Target, a DUF3572 family protein from Labrys: MSVRLPQNFSPAAARTALDVLGAEIRVEKAASLERAGEAAGRAMAALHAASPDDPDRPRLLGDAADAVYGYFIQRELMGMASHGGVIRELRIPPEVLVRLGVRR

Starting antibody Fv, with heavy chain (HC) and light chain (LC) each numbered sequentially: VH: QVQLVQSGAEVKKPGASVKVSCKGSGYTFKLYFIHWVRQAPGQRLEWIGEIFPLDADTYYNQKFKGRVTLTVDISASTAYMELSSLRSEDTAVYYCARASLLRGGTWALDVWGQGTLVTVSS VL: DVVMTQSPLSLPVTPGEPASISCRSSQSLLDKNGLNYLNWYLQKPGQSPQLLIYGASNRFSGVPDRFSGSGSGTDFTLKISRVEAEDVGVYYCMQTFQAPLTFGQGTKVEIK

Predicted starting complex, target first:
Amino acid sequence: MSVRLPQNFSPAAARTALDVLGAEIRVEKAASLERAGEAAGRAMAALHAASPDDPDRPRLLGDAADAVYGYFIQRELMGMASHGGVIRELRIPPEVLVRLGVRR
Amino acid sequence: QVQLVQSGAEVKKPGASVKVSCKGSGYTFKLYFIHWVRQAPGQRLEWIGEIFPLDADTYYNQKFKGRVTLTVDISASTAYMELSSLRSEDTAVYYCARASLLRGGTWALDVWGQGTLVTVSS
Amino acid sequence: DVVMTQSPLSLPVTPGEPASISCRSSQSLLDKNGLNYLNWYLQKPGQSPQLLIYGASNRFSGVPDRFSGSGSGTDFTLKISRVEAEDVGVYYCMQTFQAPLTFGQGTKVEIK
Repeated sequence: MSVRLPQNFSPAAARTALDVLGAEIRVEKAASLERAGEAAGRAMAALHAASPDDPDRPRLLGDAADAVYGYFIQRELMGMASHGGVIRELRIPPEVLVRLGVRR
Repeated sequence: QVQLVQSGAEVKKPGASVKVSCKGSGYTFKLYFIHWVRQAPGQRLEWIGEIFPLDADTYYNQKFKGRVTLTVDISASTAYMELSSLRSEDTAVYYCARASLLRGGTWALDVWGQGTLVTVSS
Repeated sequence: DVVMTQSPLSLPVTPGEPASISCRSSQSLLDKNGLNYLNWYLQKPGQSPQLLIYGASNRFSGVPDRFSGSGSGTDFTLKISRVEAEDVGVYYCMQTFQAPLTFGQGTKVEIK
């Protein structure tokens, strides 16, 4: 036999192990969504803090677009298809939205 | 030139519905919130709700809950407001307006349609 | 709801004279980043509202510099340094701090 099962493994224990794995997957997805939301928030805050003439602003704009794109992907993976509330709350301007998914 | 052009005046009986259109031009329509605001005769401006055209996400003033529906047709660059179960107190000029996040600032309604008079009379 | 209160509600002015309009909110419009969510609009007779001031103090593009906004938190002021005939109409303050978005009652400015 090429695979050895744990000593306490049983049909009930097998379902319990699958339930724990499922719970761990859901926790990881929620944590990934939270990390993506925090990253988008930080990148947008940095962009908002920059003056219009800041020589670093093009980089901040790209960073914001990347972070917002990642957040929207994570939201969609969690079943959230609409982003208007996040756009309003994070104050995401059209100049960021036109850059979503653009490779640099 | 950024412009919002609304459909013409409407006369309705109580209990009917009205659908007002708002066509945007001169900008990327799908990337800007469209707000709806009304003004009854002699009254202050009253916010109805907003829609984000790209994903059709909406948010309504609770006062209009269940009676108002905001929609968009991105291919036509047009937003719609439908108000049902009309009453005489719904007689007002209805405006659409574009929201912008002005540089370094807050949200503002920077471009307004010309307004659509809706008269509800028995 | 955030209640917006303007004073005066009627403001007759002589051309060339200053005008001042007060707007108060029932709660602070100042966020943690120091931004005030207060805008000013002018509705000229027979026209749609037009944006004058955003973020309490920033003039919108094309607005003459005789218009200025000030204040923070709950108390805001719109000033016109020298009123011109084209400035007649109803002035509204508007908060965008929280939904529902709300307007003041309006201040009717007219030439006396």

All structures and outcomes were computed rather than measured, with each effect judged by comparing predicted interfaces.

Step 1 was LC Y37N, in CDR-L1. The variant's predicted engagement with the target intensified greatly. Tyr37 had only grazed target Arg91, and Asn37 made no stable contact. Elsewhere, HC Asp57 gained a hydrogen bond to target Ser82, while HC Phe52 came away from target Gly84 and HC Arg103 from target Pro52. Removing the bulky ring may have let the antibody settle differently. This variant became the current lead.

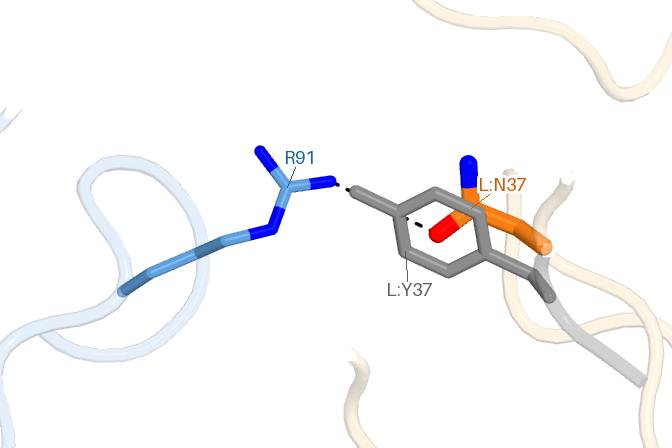
LC Y37N near target Arg91, with the old side chain in gray, the new one in orange and the target residue in blue. Throughout, dashed lines are the polar contacts of just the one model drawn; the text counts only contacts that most of the models share.

In step 2, the binder with HC F52V, in CDR-H2, was predicted to underperform the current lead. Phe52 had rested against target Ile87 and Leu97, whereas valine merely brushed Gly84 and Ile87. HC Leu54 picked up target Leu97, but HC Asp57 lost its hydrogen bond to the target Gly85 backbone. Valine was probably too short to cover this hydrophobic patch, and Phe52 stayed.

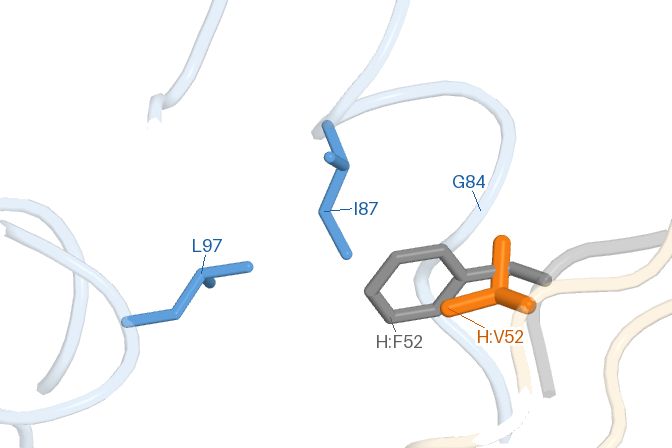
HC F52V with target Gly84, Ile87 and Leu97.

Step 3 changed the binder by HC G105I, in CDR-H3, with essentially no net effect on predicted binding. Gly105 had lightly touched target His48 and Arg91. Isoleucine packed against His48 and hydrogen-bonded to Arg91 through its own backbone. The added contacts brought no clear advantage, and the mutation was not kept.

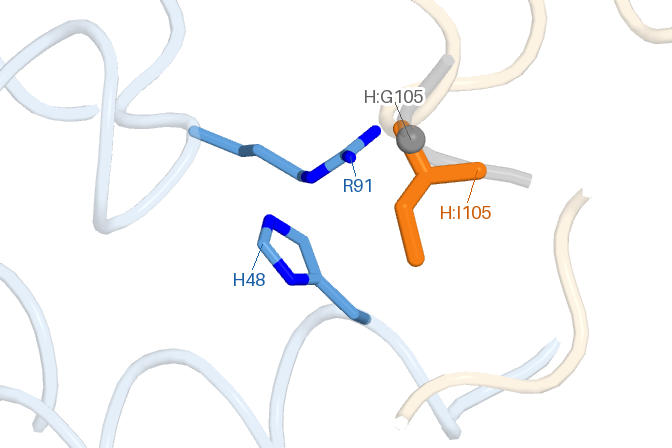
HC G105I with target His48 and Arg91.

Step 4 was LC N37E, and the modelled grip on the target neither tightened nor loosened appreciably. Glutamate formed a salt bridge with target Arg91, where asparagine had held no lasting contact. The cost of stripping water from the charges may have offset their attraction. The current lead kept Asn37.

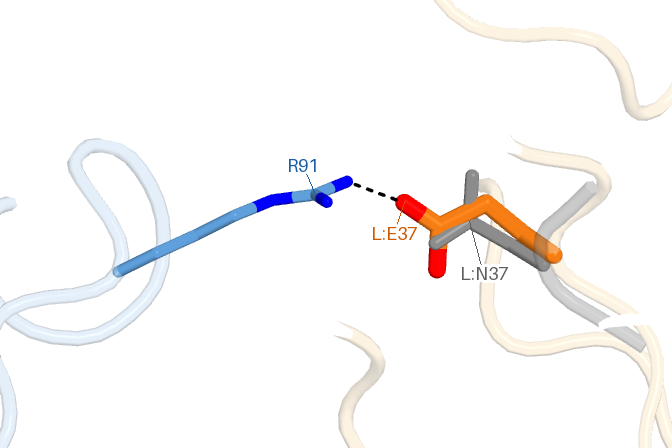
LC N37E beside target Arg91.

Step 5 introduced HC W107R, in CDR-H3, and predicted engagement faded sharply. Trp107 had lain against target Arg88 and Arg91 and hydrogen-bonded to the Arg88 backbone. The variant could not be placed reliably, so its contacts were unknown. A broad indole ring suits packing against arginines, and losing it probably mattered, perhaps compounded by charge repulsion. The mutation was dropped.

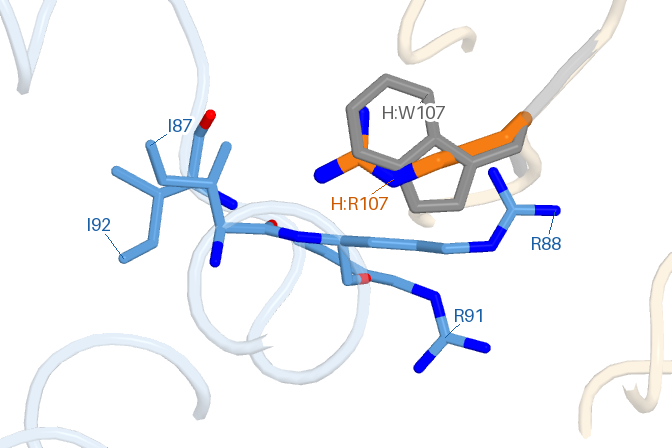
HC W107R laid onto the earlier design's pose, with target Ile87, Arg88, Arg91 and Ile92.

In step 6, the binder with HC I34V, in CDR-H1, roughly matched the current lead in predicted binding. Neither residue made a steady contact with the target, which may explain why trimming a methyl group mattered little. Ile34 was retained.

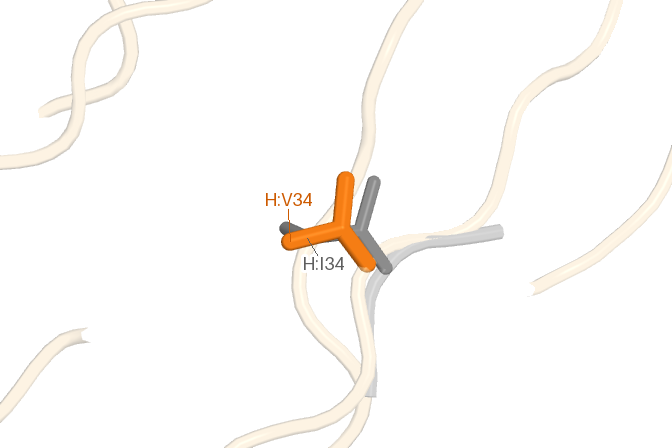
HC I34V, with no target residue close enough to be drawn.

Step 7 altered CDR-H2 by HC D55T, and a large impairment of predicted binding followed. Asp55 had sat against target Ser82 and hydrogen-bonded to the backbone of target His83. No dependable binding arrangement emerged with threonine. Its short, branched side chain may have given up the hold on this target loop without supplying another. Asp55 stayed in the current lead.

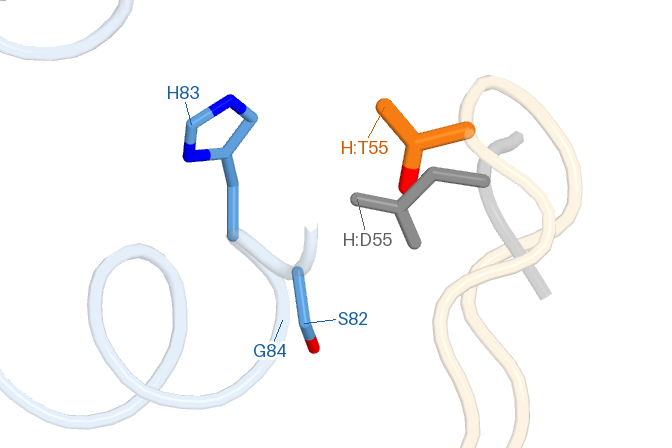
HC D55T with target Ser82, His83 and Gly84.

Step 8 was HC L31V, in CDR-H1, and the computed grip loosened considerably. Leu31 had packed against target Pro94 and Leu97. Valine kept both and added target Val98, while HC Asp57 lost its hydrogen bond to target Ser82. The local contacts did not explain the loss, though drawing a shorter side chain up to the helix might have shifted the binder elsewhere. Leu31 was kept.

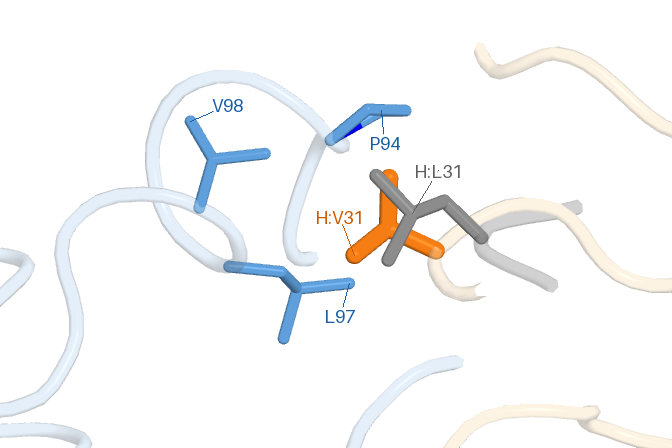
HC L31V with target Pro94, Leu97 and Val98.

Step 9 introduced HC T106Q, in CDR-H3, and engagement was predicted to intensify. Thr106 had no persistent target contact, and glutamine just reached target Arg91. Its longer polar side chain may have helped, although so faint a contact was a thin explanation. The mutation joined LC Y37N in the current lead.

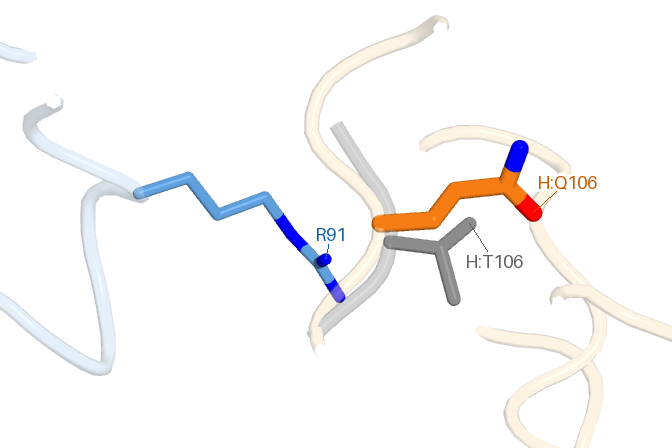
HC T106Q near target Arg91.

In step 10, the binder with HC Q106N fell short of the current lead in predicted binding. Asparagine offered the same amide on a side chain one methylene shorter, and the glancing contact with target Arg91 disappeared. Together with the threonine result, this suggested that reach mattered here. Gln106 remained.

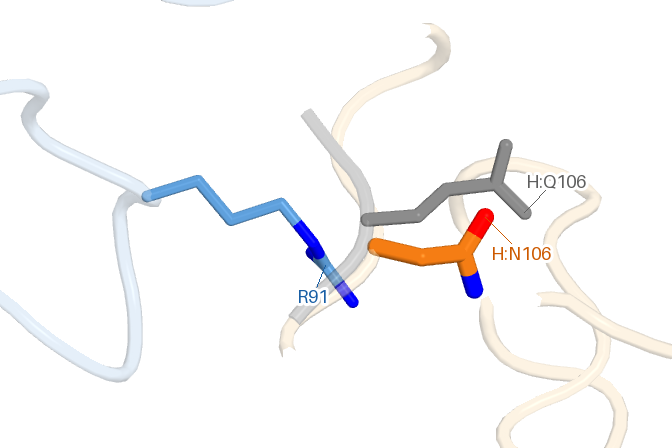
HC Q106N near target Arg91.

Step 11 changed the binder by HC D55L, and predicted binding was severely impaired. Leucine leaned on target His83 but lacked aspartate's hydrogen bond to that residue's backbone and its contact with target Ser82. HC Asp57 also lost its bond to the target Gly85 backbone. The new packing apparently could not repay the lost polar contacts, and the mutation was set aside.

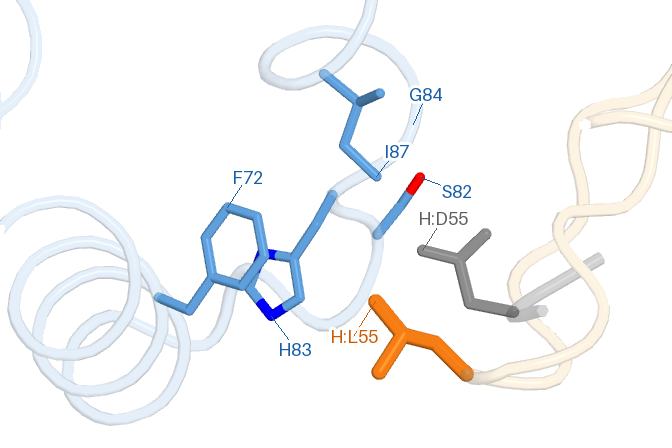
HC D55L with target Phe72, Ser82, His83, Gly84 and Ile87.

Step 12 was HC G105S, and the modelled grip loosened markedly. In the current lead, Gly105 already hydrogen-bonded through its backbone to target Arg91. Serine preserved that bond and packed against target His48 and Arg91, and the HC Gly104 backbone gained a bond to His48. However, HC Trp107 lost both its packing and its hydrogen bond with target Arg88, and HC Asp57 its bond to the target Gly84 backbone. The loop seemed to have gained peripheral contacts at the expense of central ones, and Gly105 stayed.

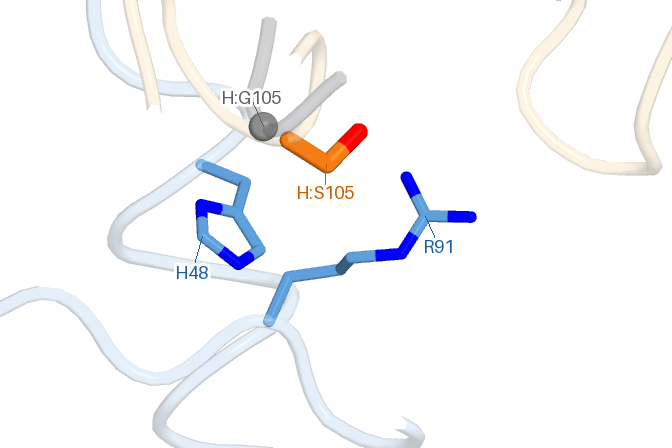
HC G105S with target His48 and Arg91.

Step 13 introduced HC F33S, in CDR-H1, and computed engagement faded steeply. The Phe33 ring had spanned target Gly84, Ile87 and Arg88 along a helix, whereas the serine variant had no trustworthy placement. A small polar side chain presumably left that surface uncovered. The mutation was discarded.

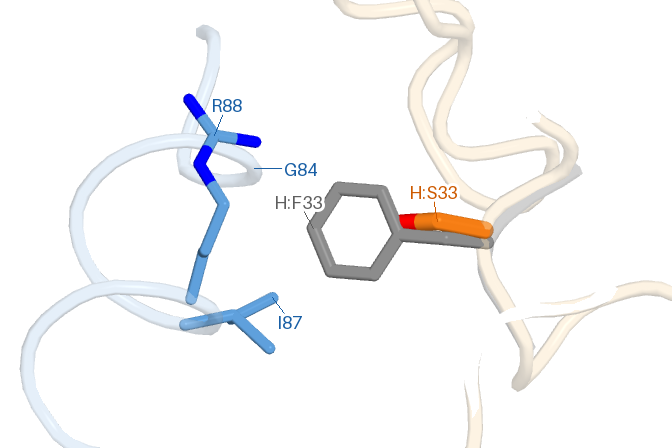
HC F33S with target Gly84, Ile87 and Arg88.

In step 14, the binder with HC G105M was predicted to underperform the current lead by a wide margin. Methionine kept the backbone hydrogen bond to target Arg91 and added packing against target His48 and Pro93. Meanwhile, HC Asp57 lost its bond to target Ser82, and HC Leu101 left target Ile92. As with serine, a side chain here may have displaced other contacts. Size alone was no explanation, since isoleucine had been tolerated, albeit before HC T106Q was present. Gly105 was kept.

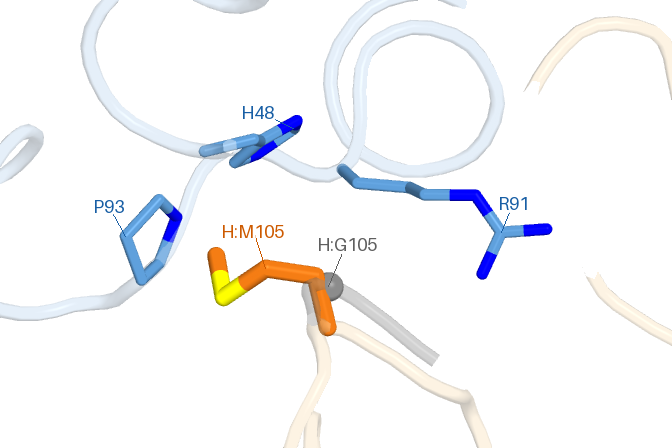
HC G105M with target His48, Arg91 and Pro93.

Step 15 altered CDR-H2 by HC E50T, and the result was a major impairment of predicted binding. Glu50 had lain alongside target Arg88 and formed a salt bridge with it. The variant could not be positioned with confidence. Threonine, neutral and shorter, was unlikely to replace that pairing, and Glu50 remained.

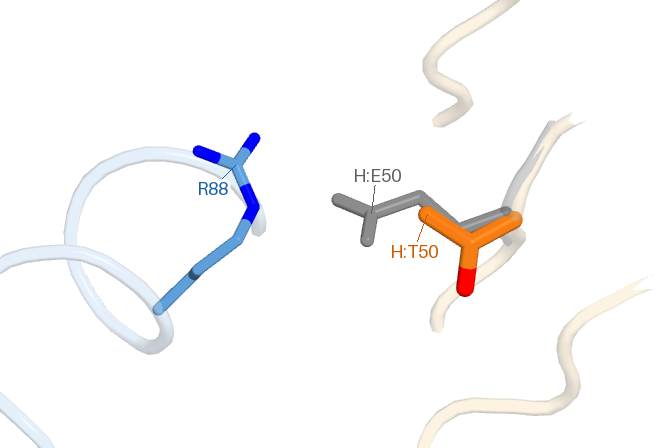
HC E50T laid onto the earlier design's pose, with target Arg88.

Step 16 was HC F33L, and the predicted grip slackened greatly. Where phenylalanine had covered target Gly84, Ile87 and Arg88, leucine only skimmed Arg88. Read alongside the serine result, this implied that hydrophobicity was not enough and that the helix favored a broad, flat ring. Phe33 was retained.

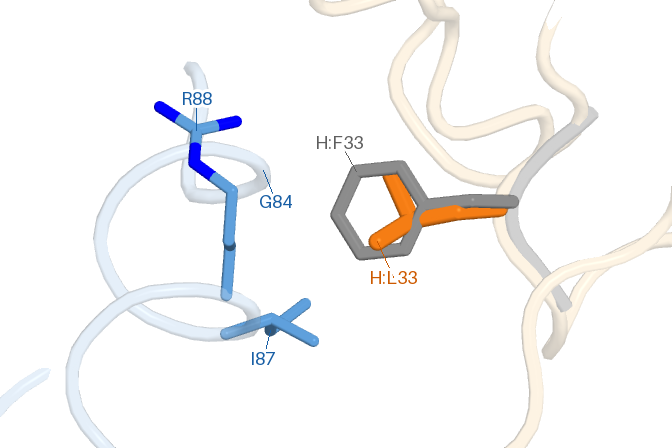
HC F33L with target Gly84, Ile87 and Arg88.

Step 17 introduced HC W107E, and predicted engagement fell away sharply. Tryptophan's contacts with target Arg88 and Arg91 gave way to a complex too uncertain to interpret. Since neither a positive nor a negative replacement had served, the indole's shape and its hydrogen bond to the target backbone probably mattered more than charge. Trp107 stayed.

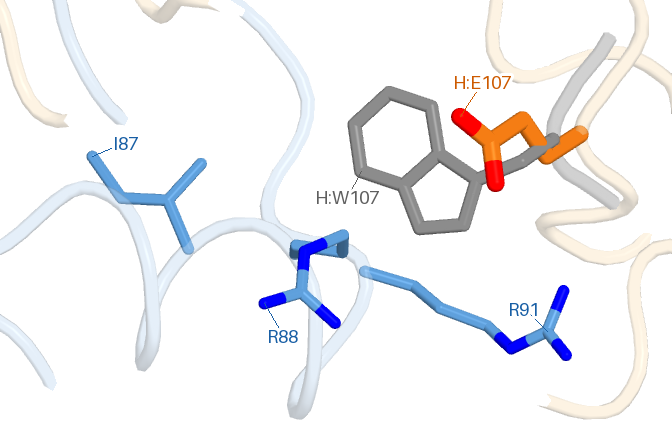
HC W107E with target Ile87, Arg88 and Arg91.

In step 18, the binder with HC D55Y was predicted to outbind the current lead. Tyrosine gave up aspartate's contact with target Ser82 and its hydrogen bond to the His83 backbone, and instead lay against target His83 and Ile87. Leucine had packed only against His83, so the ring's reach to Ile87 may have been what made the exchange worthwhile. The mutation was carried forward.

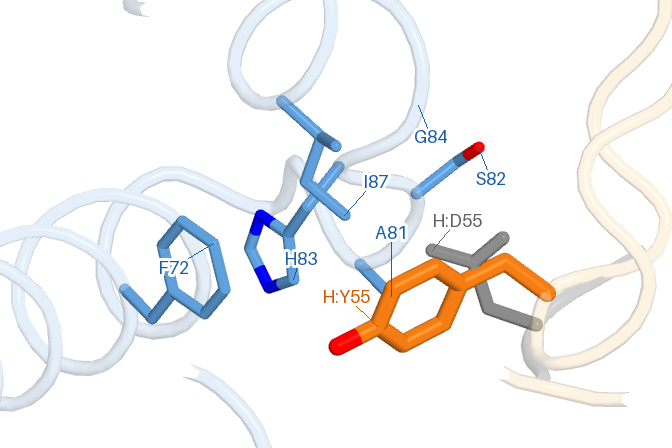
HC D55Y with target Phe72, Ala81, Ser82, His83, Gly84 and Ile87.

The best design overall combined LC Y37N, HC T106Q and HC D55Y. It ranked far above the start in predicted binding, and its interface was modelled with confidence.

Final sequence: VH: QVQLVQSGAEVKKPGASVKVSCKGSGYTFKLYFIHWVRQAPGQRLEWIGEIFPLYADTYYNQKFKGRVTLTVDISASTAYMELSSLRSEDTAVYYCARASLLRGGQWALDVWGQGTLVTVSS VL: DVVMTQSPLSLPVTPGEPASISCRSSQSLLDKNGLNNLNWYLQKPGQSPQLLIYGASNRFSGVPDRFSGSGSGTDFTLKISRVEAEDVGVYYCMQTFQAPLTFGQGTKVEIK

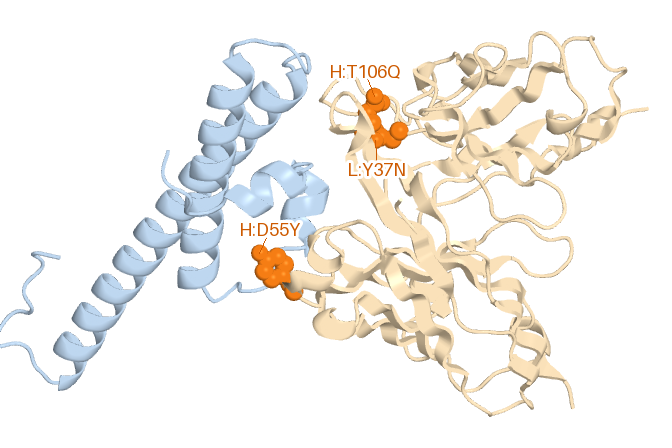
The whole final complex, with the target in pale blue, the binder in pale orange and the side chains from LC Y37N, HC T106Q and HC D55Y as orange spheres.

The predictions favored a binder centered on the target helix bearing Gly84, Ile87 and Arg88. Around target Arg88, they called for an acidic partner at HC Glu50 and aromatic rings at HC Phe33 and Trp107. Target Ile87 was best served by further rings at HC Phe52 and Tyr55, and target Pro94 and Leu97 by leucine at HC position 31. HC Asp57 was never mutated, but several poorer variants lost one of its hydrogen bonds to target Ser82 or the Gly84 and Gly85 backbone, which suggested these were worth preserving. Near target Arg91, the preferred residues were glutamine at HC position 106 and asparagine or glutamate at LC position 37, with glycine the safest choice at HC position 105.

The predictions argued against shrinking HC Leu31, Phe33 or Phe52, removing the acid at HC position 50, or putting a charge in place of HC Trp107. They also disfavored threonine or leucine at HC position 55, serine or methionine at HC position 105, and tyrosine at LC position 37. Extra contacts with target His48 or Val98 came with no predicted gain, so the favored course was to protect the hold on the target from Ser82 to Arg88.